Side-chain replacements in a minibinder against translation initiation factor IF-3

The surface covered by the binder comprised one face of a helix, together with neighbouring strand and loop residues, on translation initiation factor IF-3 from Actinomycetes. The binder, a helical protein of 81 residues, met it mainly through its first and fourth helices. All structures and binding effects described here were computed; none was measured.

Target sequence: MEVAPKAKPPVCKIMDYGKYRYEQDQKARAARRNQQQTVVKEQKFRPKIDDHDYETKKGNVVRFLEKGSKVKVTIMFRGREQSRPELGLNMLARLADDVADVGTVQSKPKQDGRNMTMVLGPIRKGKK

Starting binder: SMFVYNSRERIIEILRELRRVAPRTQRLVQEMIDLAKRVRTMRQLRRFARTLRRALDIIESQEEGVERVVRRGYVLITFIQ

Computed backbone of the complex, before any changes:
């Protein structure tokens, strides 16, 4: 049976109130850490992608970064394209520049067989 | 190579945007544009990127409202180095 709300916190228990605030702060920190750490999405591109397909896939990359996910960007080479790694580098540089408002390069482009991969990470404090 | 050319052209585009919005550092920005136009090789591009990083640090420290444009420059420097 509740007759009235508490008029004020217990003054003689100020240490208990501080412990309560500390525990709430620790919960908030843990929630932020868990929200940020576990998801890596992958987005694949061809080195000679048309503009419409590029914009669609860039849109996905932007959405993933805005949700706090890291994005592994993979350039898939075919045939003679493998002898032209600059095609992949140009694509990845274009993408990194286009999404610089929401993401940063966490892993530089690396060639791995027929693929070139880069990792983008979200910008932590929004768009500061 | 095509990477050197494309990188140079993007850097010049970024610097021209800075020239429009960075009133206190106009001369520095113009000097960087002039230097960027001389870049022809990957070695020259890497050397230029080091100079560009220092210039962007100065621009960011002296200007307001340039964070978005300066960030684009830092991203490209990462690819070059």
């Amino acid at each position: 049976m509740e007759v009235a709300p508490k008029a004020k916190p217990p003054v003689c228990k100020i240490m208990d109130y501080g412990k309560y605030r500390y525990e709430q702060d620790q919960k908030a920190r843990a929630a932020r850490r868990n929200q940020q750490q576990t998801v890596v999405k992958e987005q694949k591109f061809r080195p000679k992608i048309d503009d419409h397909d590029y914009e669609t896939k860039k849109g996905n990359v932007v959405r993933f970064l805005e949700k706090g996910s890291k994005v592994k960007v993979t350039i898939m080479f075919r045939g003679r394209e493998q002898s032209r790694p600059e095609l992949g580098l140009n694509m990845l540089a274009r993408l990194a520049d286009d999404v610089a408002d929401v993401g940063t390069v966490q892993s530089k482009p690396k060639q791995d067989g027929r693929n070139m991969t880069m990792v983008l990470g979200p910008i932590r404090k929004g768009k500061k | 190579s095509m990477f050197v050319y494309n990188s140079r052209e993007r850097i010049i585009e970024i610097l021209r945007e800075l020239r429009r919005v960075a009133p206190r550092t106009q001369r520095l920005v113009q000097e960087m544009i002039d230097l960027a136009k001389r870049v022809r090789t990957m070695r020259q591009l890497r050397r230029f990127a080091r100079t560009l990083r220092r210039a962007l640090d100065i621009i960011e420290s002296q200007e307001e409202g340039v964070e978005r444009v300066v960030r684009r420059g830092y991203v490209l420097i990462t690819f070059i180095q």

Replacements always refer to the binder. Each step was applied to the running best, initially the starting design, and compared with it.

1. In the E67D/R71E variant, predicted binding was far weaker than in the running best, and no reliable pose emerged. Both positions lay in helix 4. E67 had no stable target contact, whereas R71 had formed a salt bridge with target D101 and rested against I123. Reversing its charge probably set one carboxylate against another.

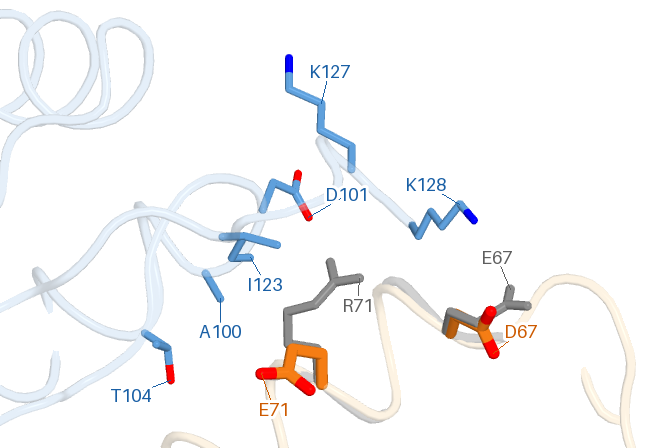
R71E and E67D, overlaid on the earlier pose near target D101 and I123, with old side chains gray, new ones orange and target residues blue. Dashes in these pictures mark polar contacts in a single prediction; some don't hold up in repeat predictions, and the text doesn't count them.

2. The predicted effect of R10M/F79R on binding was a large reduction, leaving the pose uncertain. R10, in helix 1, had paired with target D97, a salt bridge that methionine cannot make. F79, in helix 4, had occupied a hydrophobic patch of target L92, A93, A96, V105, P109 and M118, where burying a charge would be costly. Either replacement could have been responsible.

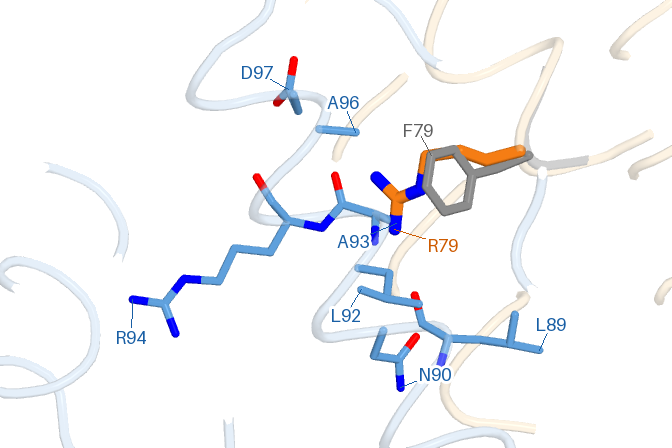
F79R, overlaid on the earlier pose near target L92, A93 and A96.

3. The binder with N6S/V75D was predicted to bind far more weakly than the running best and could not be placed with confidence. N6, in helix 1, had touched target N90, which a shorter serine might not reach. V75, in helix 4, had lain against target A96, and aspartate there would bring a negative charge to a nonpolar contact beside target D97.

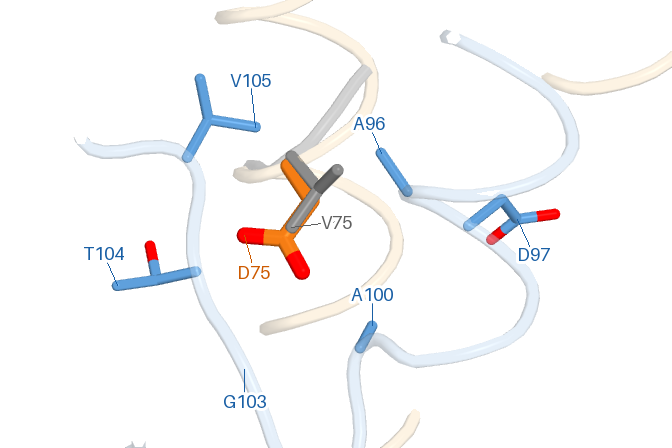
V75D, overlaid on the earlier pose near target A96 and D97.

4. Carrying R10E/R71Q, the binder fell far short of the running best in predicted binding and had no dependable pose. The pair removed the positive partners of target D97 and D101 together. Glutamate at position 10 might have attracted the nearby target R94, but repulsion from D97 plausibly outweighed any such benefit.

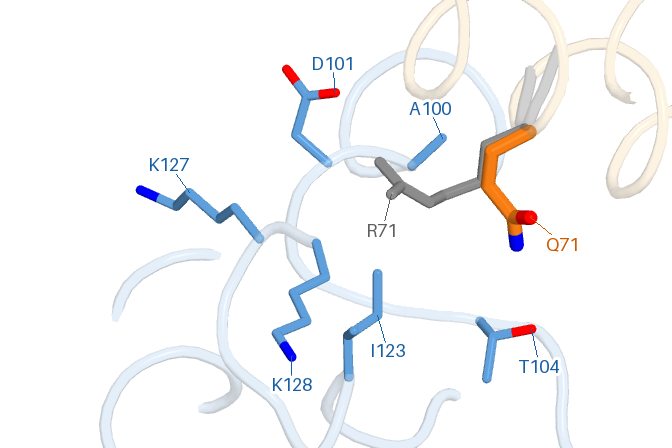
R71Q, overlaid on the earlier pose near target D101 and I123.

5. L76R/F79Y greatly impaired predicted binding, and no convincing complex was obtained. L76, in helix 4, had only grazed target A93 and D97. Arginine might have crowded that margin, while tyrosine added a hydroxyl that the hydrophobic patch beneath F79 may have been unable to accommodate.

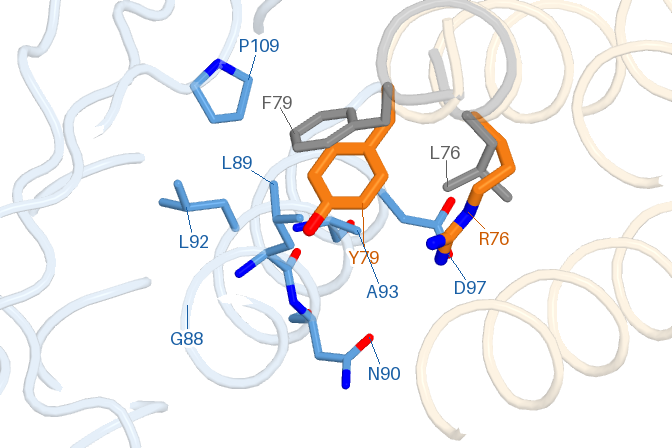
F79Y and L76R, overlaid on the earlier pose near target L92, A93 and D97.

6. In the R72N/F79Y variant, the modelled association was far weaker, again without a settled pose. R72, in helix 4, had supplied a second salt bridge to target D97, for which asparagine lacked both charge and reach. Tyrosine had now featured in two heavy losses, which cast suspicion on it, although it was never tested alone.

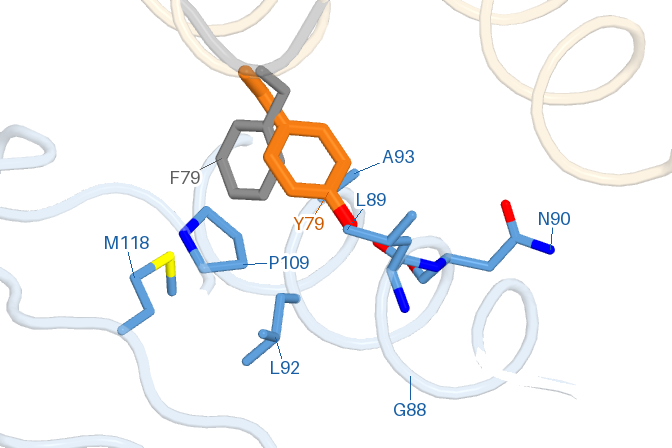
F79Y, overlaid on the earlier pose near target L92, P109 and M118.

7. The effect of F3P/R10K on computed binding was a steep decline, with the pose unresolved. F3, in helix 1, had covered target L89 and N90. Proline removed the ring and a backbone NH, and may have altered the start of the helix. Lysine kept the charge facing target D97, but its adequacy could not be judged in this company.

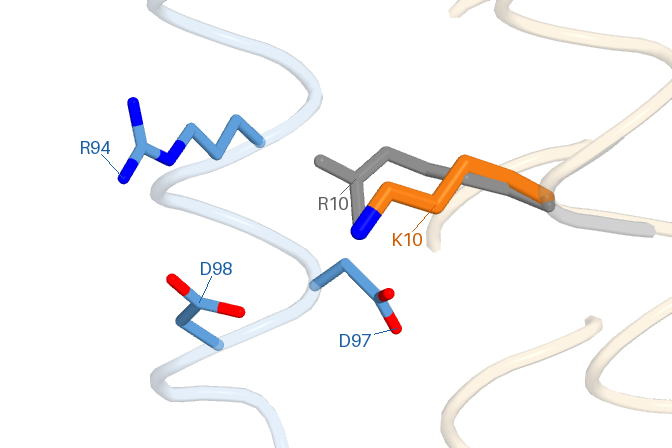
R10K, overlaid on the earlier pose near target R94 and D97.

8. The binder with D57R/V75T was predicted to bind more strongly and became the running best. Position 57, in helix 3, had no lasting target contact before or after. Threonine, branched and sized like valine, kept the contact with target A96, suggesting that the site tolerated a small, uncharged polar group. Elsewhere, binder M2 gained contacts with target E86 and N90, and R10 lost its contact with the like-charged target R94. That relief may have helped, but neither replacement could be credited individually.

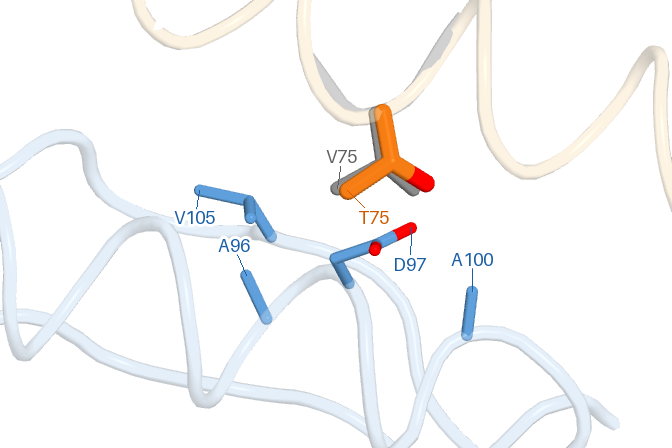
V75T beside target A96, D97, A100 and V105.

9. Bearing F3A/R72Y, the binder greatly underperformed the running best in predicted binding, and its placement became unreliable. Alanine gave up the ring that had lain on target L89, and tyrosine could not reproduce the salt bridge from R72 to target D97. Weakening the hold of both helices at once probably explained the loss.

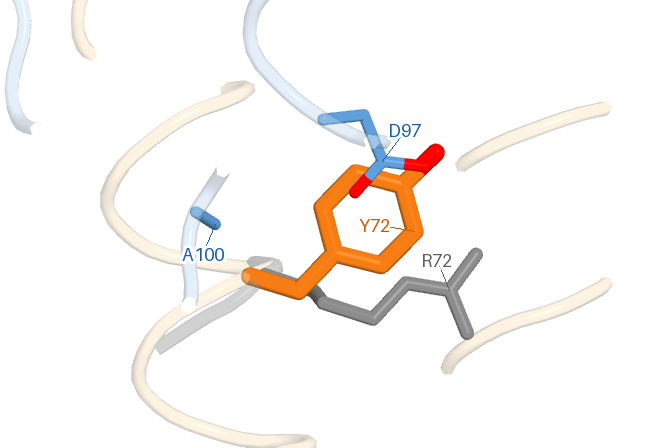
R72Y, overlaid on the earlier pose near target D97 and A100.

10. Q44D/T51P improved predicted binding and was carried forward. Both positions lay in helix 3, and neither engaged the target in either form. Binder F3 regained contact with target N90, while M2 lost its contacts with E86 and L87. Proline can bend a helix, so an indirect adjustment was conceivable, but the contacts did not explain the gain.

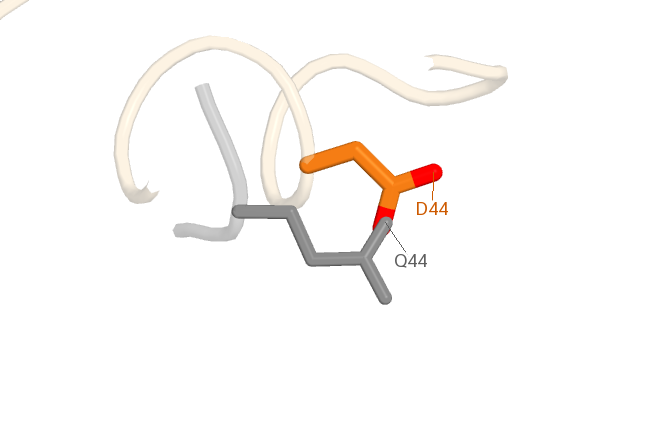
Q44D, with no target residue close enough to be drawn.

11. In the R46Q/I58R variant, predicted binding was about as strong as in the running best, which was retained. Neither the old nor the new side chains at these helix 3 positions made persistent target contacts, consistent with the indifferent result.

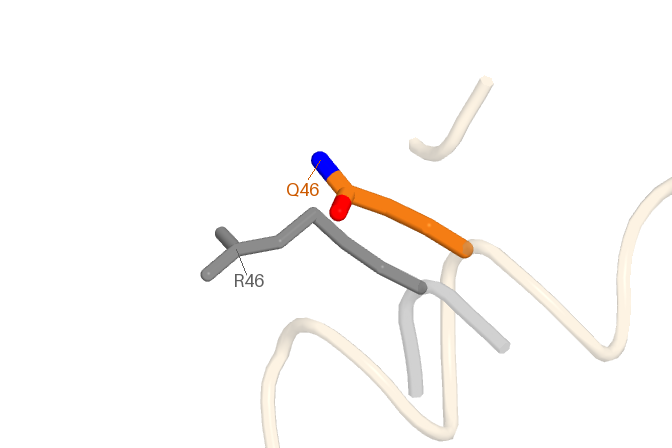
R46Q, with no target residue within drawing range.

12. The predicted effect of G65D/Q81N was roughly neutral, and the pair was not kept. Loop position 65 stayed clear of the target. The terminal Q81 had by then only brushed target K108, and asparagine lost that contact, which apparently contributed little.

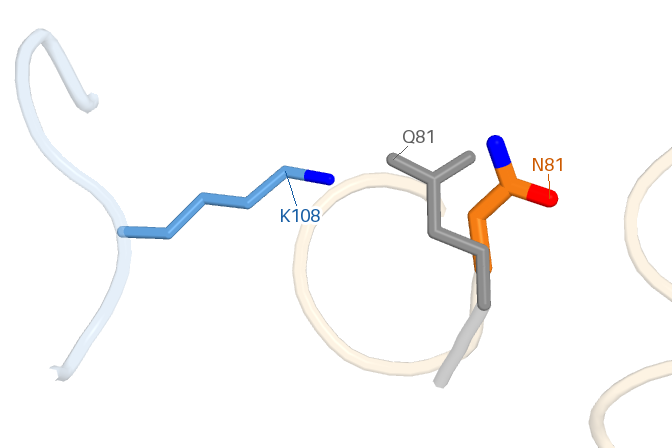
Q81N near target K108.

13. The binder with F3M/R71W was predicted to bind far more weakly, with no trustworthy pose. Methionine replaced the flat ring against target L89 and N90 with a flexible chain. Tryptophan offered nonpolar surface to target I123 but forfeited the salt bridge to D101. Preserving hydrophobic character at these two sites was seemingly not enough.

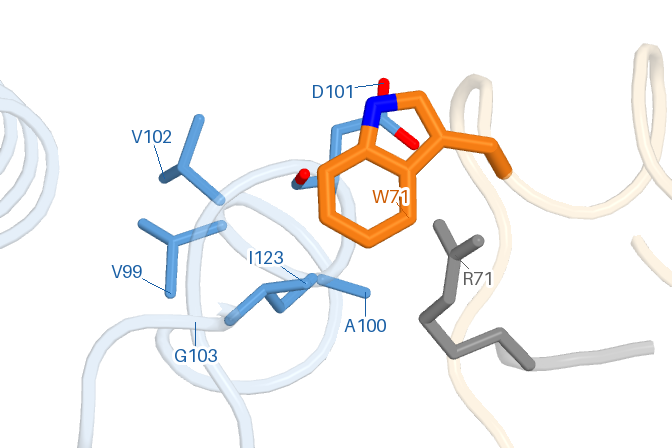
R71W, overlaid on the earlier pose near target D101 and I123.

14. Carrying L76V/F79M, the binder outperformed the running best in predicted binding and replaced it. Valine withdrew from the marginal contacts with target A93 and D97, while methionine reached the same hydrophobic residues as phenylalanine, perhaps fitting them more closely through its flexibility. At the binder's N-terminus, S1 and the backbones of M2 and F3 gained hydrogen bonds to target E86. These may have underlain the improvement, although the two replacements were not separated.

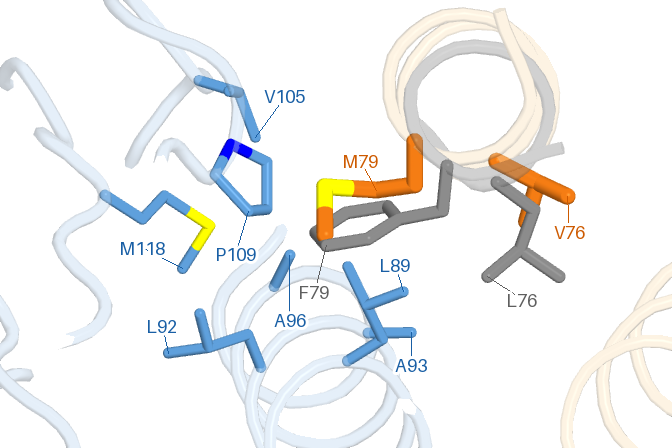
F79M and L76V beside target L92, A93, A96, V105, P109 and M118.

15. F3R/R10V severely impaired predicted binding and left no credible pose. F3 had lain against target E86, L89 and N90, with its backbone hydrogen-bonded to E86. Arginine could in principle have paired with E86, but was probably a poor substitute against L89. Valine could not maintain the salt bridge from position 10 to target D97.

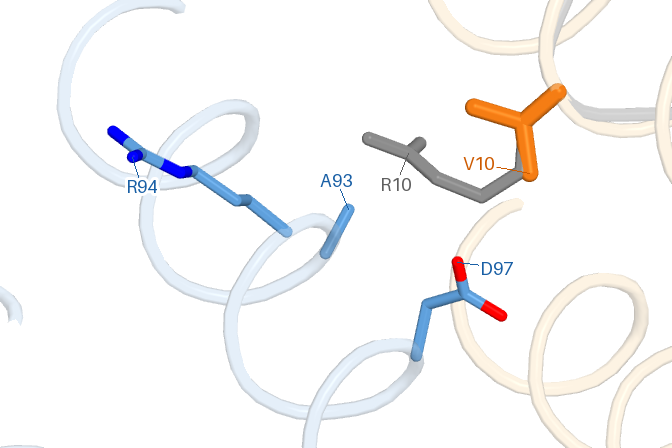
R10V, overlaid on the earlier pose near target A93, R94 and D97.

16. In the I14H/R71I variant, predicted binding was far weaker and the pose undetermined. I14, in helix 1, had only skimmed target D97. R71 now leaned on target I123 without a steady salt bridge, yet hydrophobic isoleucine did not preserve the complex. Arginine's length or its charge near target D101 may still have mattered, or histidine may have disturbed the surroundings of D97.

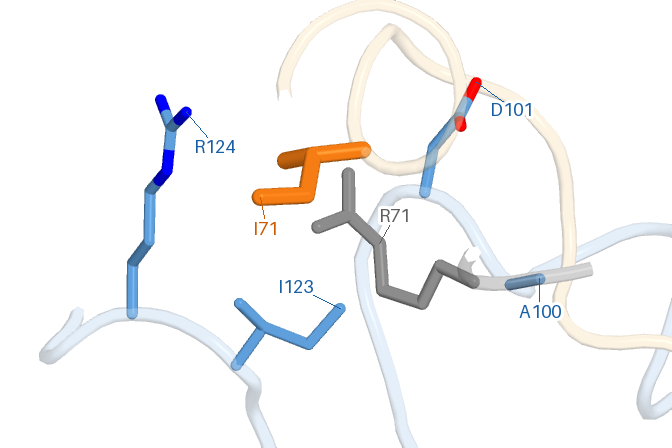
R71I, overlaid on the earlier pose near target D101 and I123.

17. The effect of G73L/M79F on predicted binding was a reduction, though the pose survived, and the pair was not kept. Position 73, in helix 4, made no steady target contact as either residue. The restored phenylalanine covered the same patch and added target L89, but the hydrogen bond from binder S1 to target E86 disappeared. This agreed with a preference for methionine, although a contribution from G73L could not be excluded.

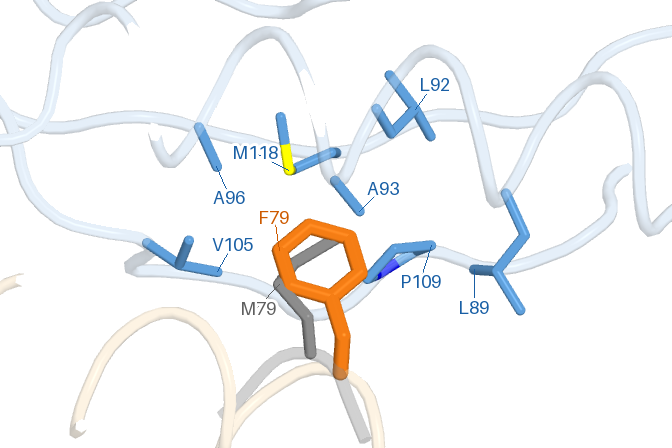
M79F beside target L89, L92, A93, A96, V105, P109 and M118.

The best design overall was that of step 14, carrying Q44D/T51P/D57R/V75T/L76V/F79M. Its interface was modelled with confidence, and its predicted binding was far better than that of the starting design.

Final binder: SMFVYNSRERIIEILRELRRVAPRTQRLVQEMIDLAKRVRTMRDLRRFARPLRRALRIIESQEEGVERVVRRGYTVITMIQ

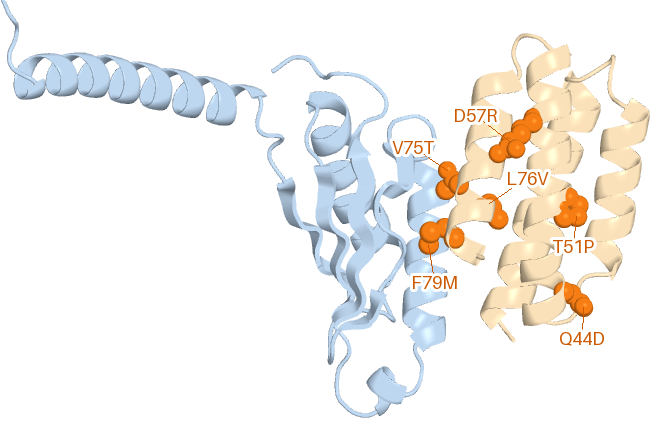
The whole final complex, with the target pale blue, the binder pale orange and side chains that differ from the start as orange spheres.

Because replacements came in pairs, the preferences at single positions remained inferences. The predictions favored a nonpolar side chain at binder position 79, methionine or less strongly phenylalanine, in the patch formed by target L92, A93, A96, V105, P109 and M118. Beside it, they favored a small, uncharged residue at position 75 against target A96, with binder T78 lying on target V105 and K108. The target's acidic residues were best met by arginines: R10 and R72 paired with D97, and R68 with D101, while R71 rested on I123. At the binder's N-terminus, the favored arrangement had F3 against target L89 and N90, N6 hydrogen-bonded to N90, and the first three residues hydrogen-bonded to E86.

The predictions disfavored every variant that replaced F3, R10, R71 or R72, placed arginine or tyrosine at position 79, or put aspartate at position 75. The replacements tried in helix 3, away from the target, were tolerated.